The target is UDP-3-O-[3-hydroxymyristoyl] glucosamine N-acyltransferase from Enterobacterales.

Target sequence: MPSIRLADLAQQLDAELHGDGDIVITGVASMQSAQTGHITFMVNPKYREHLGLCQASAVVMTQDDLPFAKSAALVVKNPT

Starting nanobody, numbered sequentially along the chain: QVKLEESGGGLVQAGGSLRLSCAASGRLGSDGIEGWFRQTPGKERELVAAIFWPVDRFHYADSVKGRFTISRDNAKSTVYLQMNSLKPEDTAVYYCAAVPMGLNDLYWGPGTQVTVSS

Predicted complex (target, then binder):
Amino acid sequence: MPSIRLADLAQQLDAELHGDGDIVITGVASMQSAQTGHITFMVNPKYREHLGLCQASAVVMTQDDLPFAKSAALVVKNPT
Amino acid sequence: QVKLEESGGGLVQAGGSLRLSCAASGRLGSDGIEGWFRQTPGKERELVAAIFWPVDRFHYADSVKGRFTISRDNAKSTVYLQMNSLKPEDTAVYYCAAVPMGLNDLYWGPGTQVTVSS
């Protein structure tokens, strides 16, 4: 099964990495479905408090979301 | 400089099908992360389907598994969502989204309305 190190993924996306760059990502899932090896998206500030329940290995989020992160994060900007 | 634009929405009867398209303008032909989200009034956007290009993986929300298929035509820089066996519960504004390689941004289209009547 193909995989990518979180640090390499961050470099490819030109995203800011917060957390362990050696984490291995094997797929994507919703916040509710994500498990170890999954990346997910935090697309709604209302779900910031749910980050503590999310089992994803990493979350794509914005700078404003970062203080709520409980896992590794890839920080990107919202589209204008 | 990337813009996403959805098309293919509309009114359809339950049990019907629609194919949504998300065309990227500019230099989006990347292997980043692409997906479809939907939003109903009074609720938050939810992930419907995603392509995670770095490892060639797909994800579908449980509510659409077996009915929806996400795909991409790389030559046209277009992502599709084939929606079959539509239900009234699928009524929503559908948005495409992308995190392209090298652009450090989450891009959204303006959305397209899908209305499924009973």

All structures and binding effects here are computed, and none has been measured.

## Mutant 1: p.Gly102Arg and p.Leu103Val

In the binder's CDR3, Gly102 makes a backbone hydrogen bond with target Gln12, while Leu103 grazes target Leu13 and Asp14. Against the starting design, our incumbent, this pair loses on predicted binding. No reliable pose emerges, and either edit could be responsible.

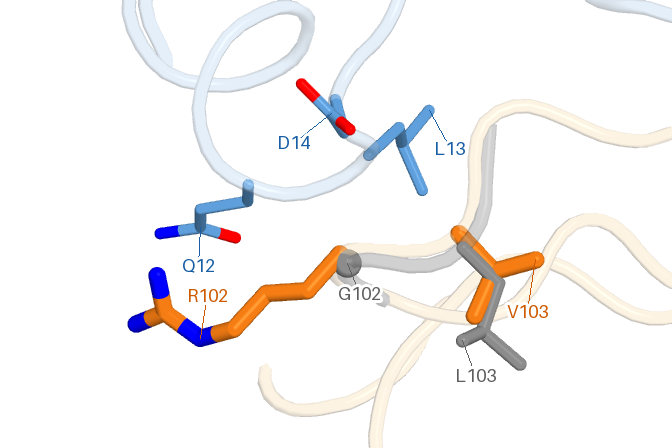
p.Gly102Arg and p.Leu103Val beside target Gln12, Leu13 and Asp14, with old side chains gray, new ones orange and target residues blue. Throughout, dashed lines are the polar contacts of just the one model drawn; the text counts only contacts that most of the models share.

## Mutant 2: p.Val99Leu

Val99, also in CDR3, rests against target Leu13. Following p.Val99Leu, the target is predicted to be bound less well. The model cannot place the binder with confidence, perhaps because the longer leucine crowds a spot that suits valine.

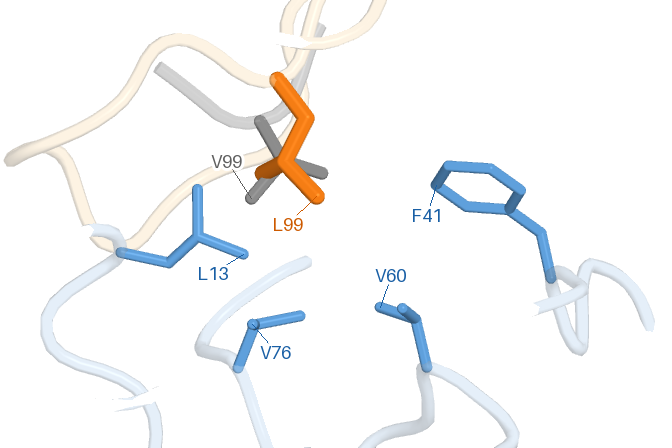
p.Val99Leu near target Leu13, Phe41, Val60 and Val76.

## Mutant 3: p.Phe52Tyr and p.Leu106Ile

CDR2's Phe52 nestles among target Leu9, Ile25, Gly27, Val28 and Ile39. CDR3's Leu106 pairs its backbone with target Lys77 and touches Pro79. Our model estimates that these edits diminish binding, and the pose becomes uncertain. Burying a hydroxyl in so greasy a patch could be costly, though the isoleucine may also contribute.

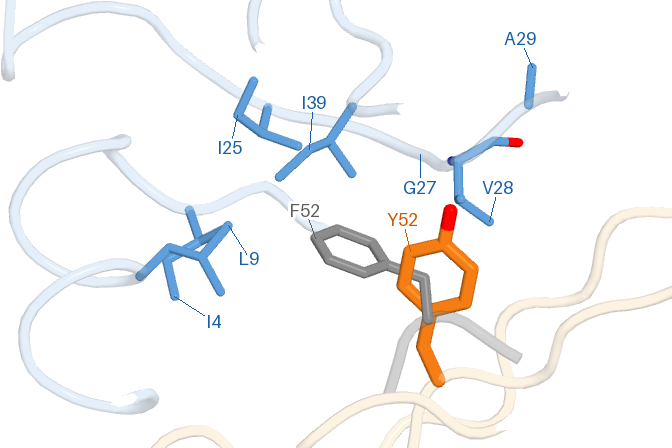
p.Phe52Tyr overlaid on the incumbent's pose, among target Leu9, Ile25, Val28 and Ile39.

## Mutant 4: p.Gly102Ala

This edit adds just a methyl group to the glycine that bonds with target Gln12. Against the incumbent, it is expected to lose on binding, with no dependable pose. Glycine may allow a backbone shape that other residues adopt less comfortably.

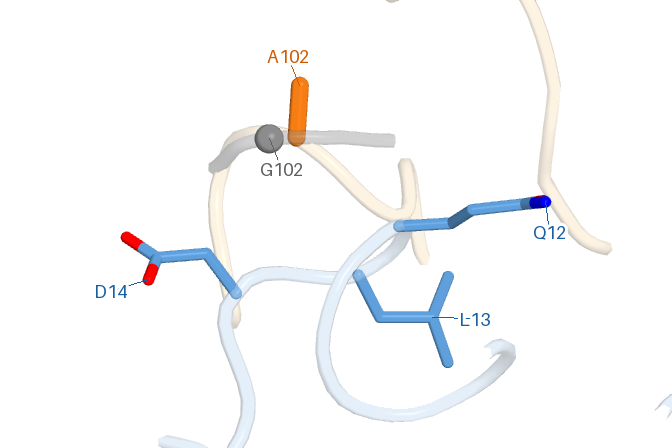
p.Gly102Ala overlaid on the incumbent's pose, by target Gln12, Leu13 and Asp14.

## Mutant 5: p.Leu103Gly

Binder Leu103 only brushes target Leu13 and Asp14. Following p.Leu103Gly, weaker binding is expected, and the binder's placement is unclear. Such faint contacts don't explain the loss, so the leucine may help shape the loop.

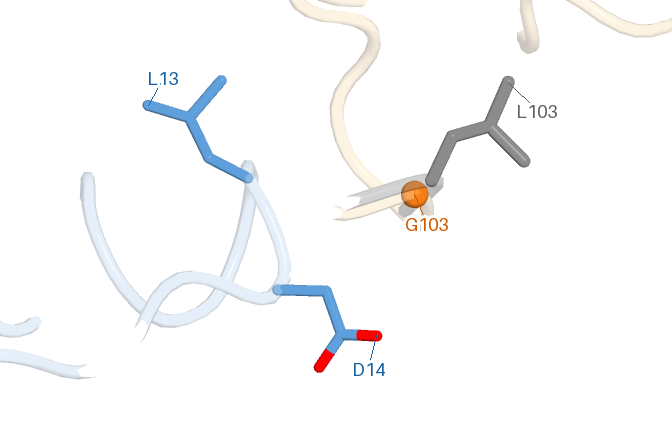
p.Leu103Gly beside target Leu13 and Asp14.

## Mutant 6: p.Ile33Tyr

In CDR1, Ile33 leans on target Phe41. The model estimates that p.Ile33Tyr reduces binding, and it finds no convincing pose. Aromatic rings can stack well, but this site may prefer isoleucine's compact, nonpolar shape.

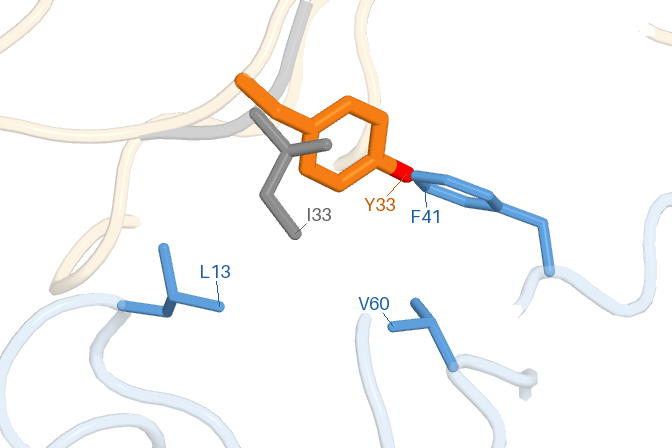
p.Ile33Tyr overlaid on the incumbent's pose, near target Leu13, Phe41 and Val60.

## Mutant 7: p.Asp105Ala

CDR3's Asp105 lies against target Lys77 and hydrogen bonds to the backbone of Asn78. Against the incumbent, p.Asp105Ala loses on computed binding, leaving no trustworthy pose. Alanine's side chain cannot make that bond, which the loop may need in this design.

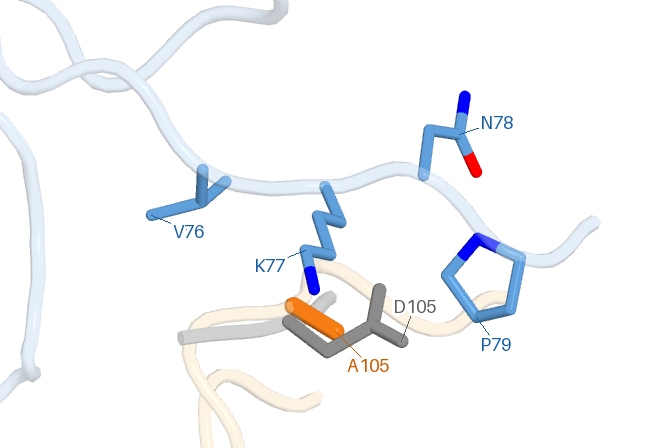
p.Asp105Ala alongside target Lys77, Asn78 and Pro79.

## Mutant 8: p.Gly32Arg and p.Val55Pro

CDR1's Gly32 skims target Leu13, and CDR2's Val55 sits against target Pro2, Ser3, Ile4 and Thr26. With both edits, the target is predicted to be held less well, and the pose is unresolved. Arginine adds bulk and proline constrains the backbone, so either might distort its loop.

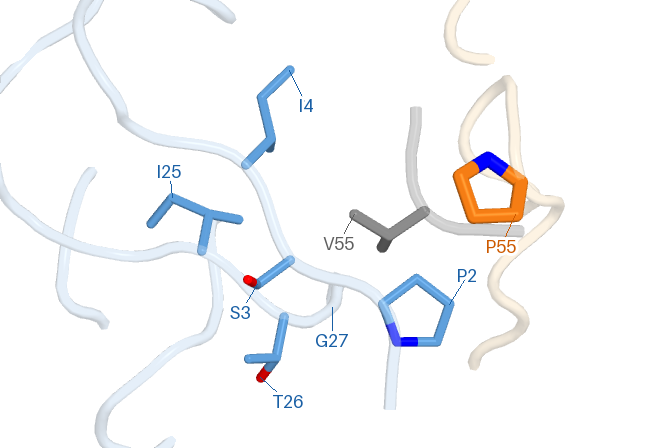
p.Val55Pro near target Pro2, Ser3, Ile4 and Thr26.

## Mutant 9: p.Ile33Thr and p.Asp105Ser

Binder Ile33 contacts target Phe41, and binder Asp105 contacts target Lys77 and Asn78. Our model estimates diminished binding for the pair and settles on no clear pose. Threonine offers less nonpolar surface and serine may miss aspartate's hydrogen bond, but their effects can't be separated.

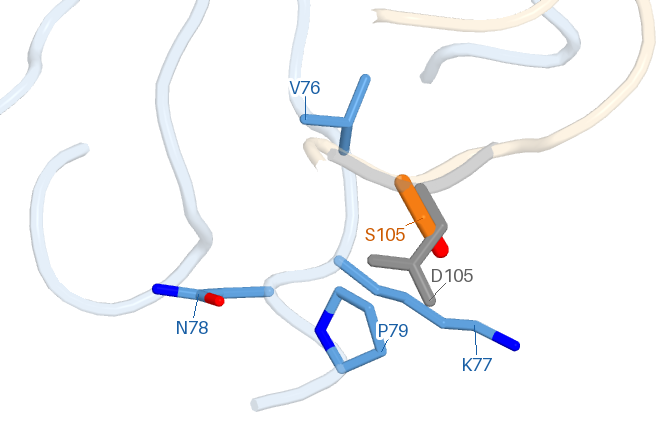
p.Asp105Ser alongside target Lys77, Asn78 and Pro79.

## Mutant 10: p.Asp105Gln

A longer, neutral amide replaces the binder aspartate that meets target Lys77 and Asn78. Against the incumbent, p.Asp105Gln is predicted to lose on binding, again without a firm pose. Polarity alone seems insufficient, and in this version of the loop aspartate's reach or charge may matter.

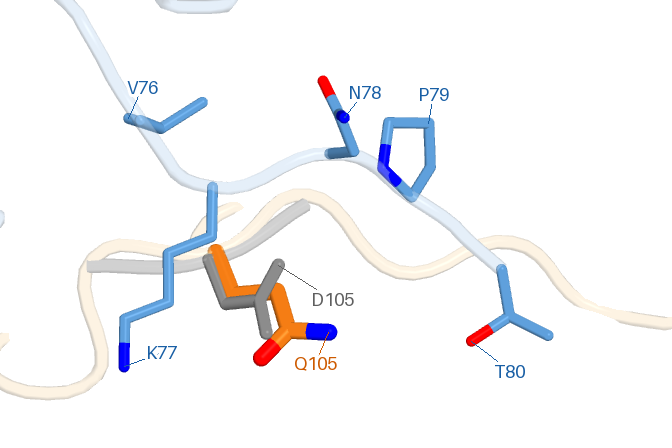
p.Asp105Gln near target Lys77, Asn78, Pro79 and Thr80.

## Mutant 11: p.Arg57Tyr and p.Val99Pro

CDR2's Arg57 lies over target Met1 and Gly27, while binder Val99 touches target Leu13. Following these edits, poorer binding is expected, and no pose stands out. Position 99 has already proved sensitive, which makes proline a suspect without clearing tyrosine.

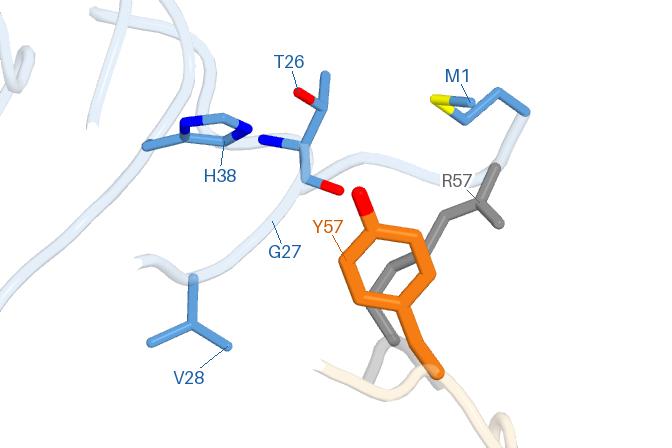
p.Arg57Tyr overlaid on the incumbent's pose, near target Met1, Thr26, Gly27 and Val28.

## Mutant 12: p.Arg57Thr

Here the binder arginine over target Met1 and Gly27 becomes a small, neutral threonine. Our model estimates that this boosts binding, and the mutant becomes the incumbent. Thr57 makes only glancing contact with target Thr26, Gly27 and Val28, so new packing hardly explains the gain. Removing a long, charged side chain may let CDR2 settle more easily.

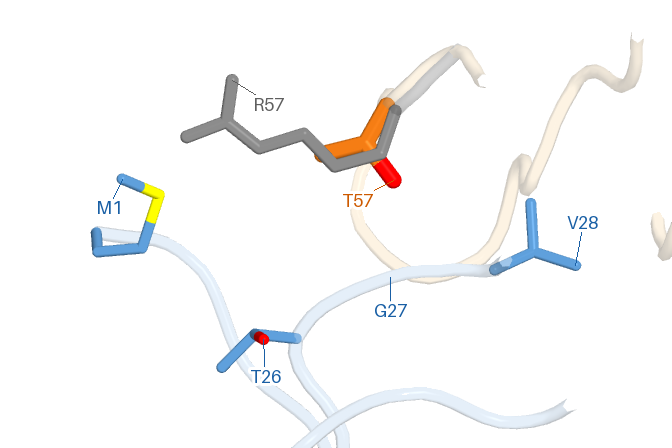
p.Arg57Thr beside target Met1, Thr26, Gly27 and Val28.

## Mutant 13: p.Met101Arg and p.Asn104Gly

In CDR3, Met101 rests on target Gln12. Binder Asn104 makes backbone hydrogen bonds with target Leu13 and Lys77 and touches Asp14. Against the incumbent, the pair wins on predicted binding by a wide margin, and both edits carry forward.

Arg101 only skirts target Gln12 and Leu13. Gly104 gives up the Asp14 contact but keeps the backbone bonds, and binder Leu103 gains its own backbone bond with target Leu13. The loop may now fit the target's main chain more closely, though neither edit can be credited alone.

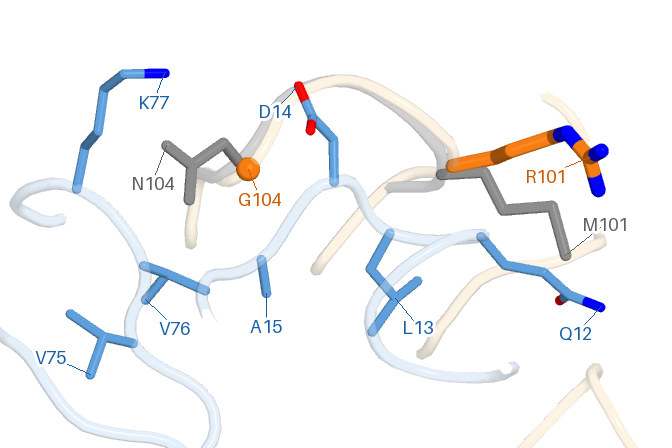
p.Asn104Gly and p.Met101Arg near target Gln12, Leu13, Asp14 and Lys77.

## Mutant 14: p.Gly102Tyr

In the reworked CDR3, Gly102 still bonds with the backbone of target Gln12. Following p.Gly102Tyr, the target is predicted to be bound worse than by the incumbent.

Tyr102 keeps the bond and adds packing against Gln12. In the framework, Glu44 gains a salt bridge with target Lys46, and Arg45's backbone bonds to target Asn44. These added contacts don't explain a loss, but backbone strain would fit all the replacements tried at 102.

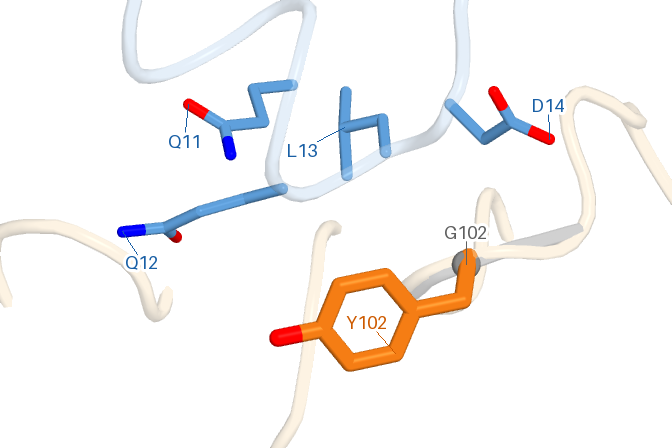
p.Gly102Tyr beside target Gln11, Gln12, Leu13 and Asp14.

## Mutant 15: p.Ile33Ser and p.Tyr107Phe

Binder Ile33 leans on target Phe41, while CDR3's Tyr107 has no consistent target contact in the incumbent. The model estimates that the pair sharply diminishes binding, and it yields no credible pose. Losing nonpolar contact with Phe41 is a plausible cause, although a role for Phe107 can't be excluded.

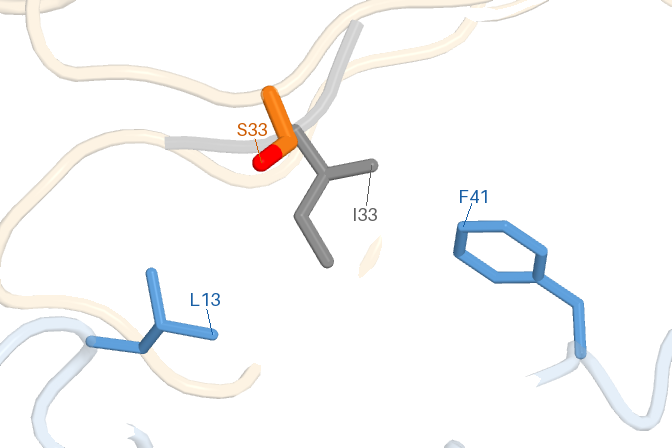
p.Ile33Ser overlaid on the incumbent's pose, near target Leu13 and Phe41.

## Mutant 16: p.Val55Leu

Binder Val55 covers target Pro2, Ser3, Ile4 and Thr26. Against the incumbent, p.Val55Leu roughly ties on predicted binding, and valine stays. Leucine touches the same residues, while neighboring Pro54 loses contact with target Ile4. The site appears to accept the extra carbon without rewarding it.

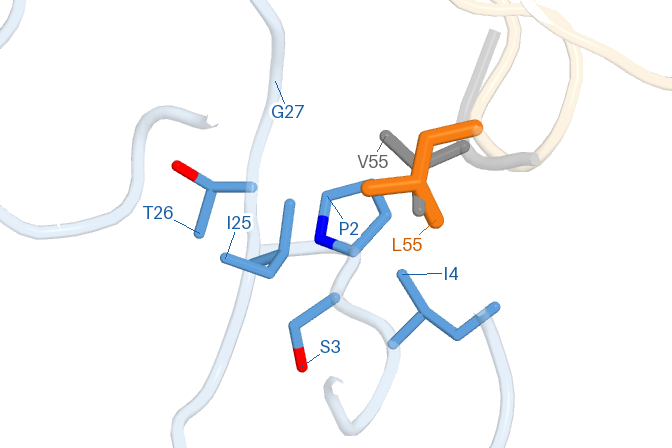
p.Val55Leu against target Pro2, Ser3, Ile4 and Thr26.

## Mutant 17: p.Asp105Ala

In the current incumbent, Asp105 touches target Lys77 but no longer bonds to Asn78. Following p.Asp105Ala, the target is predicted to be bound better, and the edit is kept.

Ala105 packs against target Lys77 and Pro79. This same edit lost in mutant 7. With the hydrogen bond already gone, there is probably little to give up, and a methyl group suits proline's nonpolar ring.

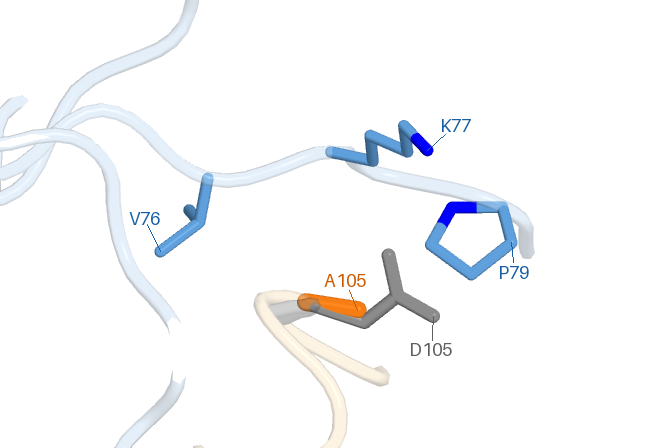
p.Asp105Ala beside target Val76, Lys77 and Pro79.

## What this target wants

The best design combines p.Arg57Thr, p.Met101Arg, p.Asn104Gly and p.Asp105Ala. It has a confidently modelled interface and is predicted to bind far better than the start.

Final sequence: QVKLEESGGGLVQAGGSLRLSCAASGRLGSDGIEGWFRQTPGKERELVAAIFWPVDTFHYADSVKGRFTISRDNAKSTVYLQMNSLKPEDTAVYYCAAVPRGLGALYWGPGTQVTVSS

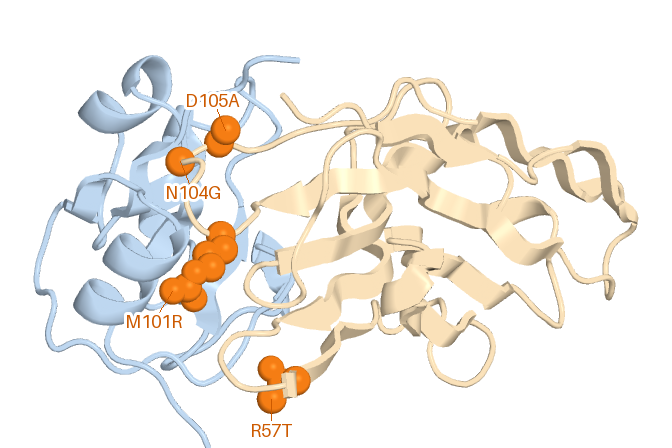
The final complex, with the target pale blue, the binder pale orange and the changed side chains as orange spheres.

The predictions favor a CDR3 that grips through its backbone, with binder residues 102 to 104 and 106 bonding along target Gln12, Leu13 and Lys77. They favor glycine at 102, leucine at 103, and Arg101 together with Gly104. Alanine at 105 helps in the edited design, whereas the starting design prefers aspartate.

Around that loop, the favored design keeps well-fitted nonpolar side chains: Ile33 on target Phe41, Val99 on target Leu13, and Phe52 in the patch around target Leu9, Ile25, Val28 and Ile39. Position 55 takes valine or leucine, and 57 does better with threonine than arginine. Binder Phe37, Glu44, His59 and Trp108 extend the interface to target Val43, Lys46 and Ser30, but were never varied.

The predictions argue against adding a side chain at 102, enlarging 33 or 99, and stripping 103 to glycine. Polar replacements at 33 and 52 and prolines at 55 and 99 also look risky, though those losses came in paired edits.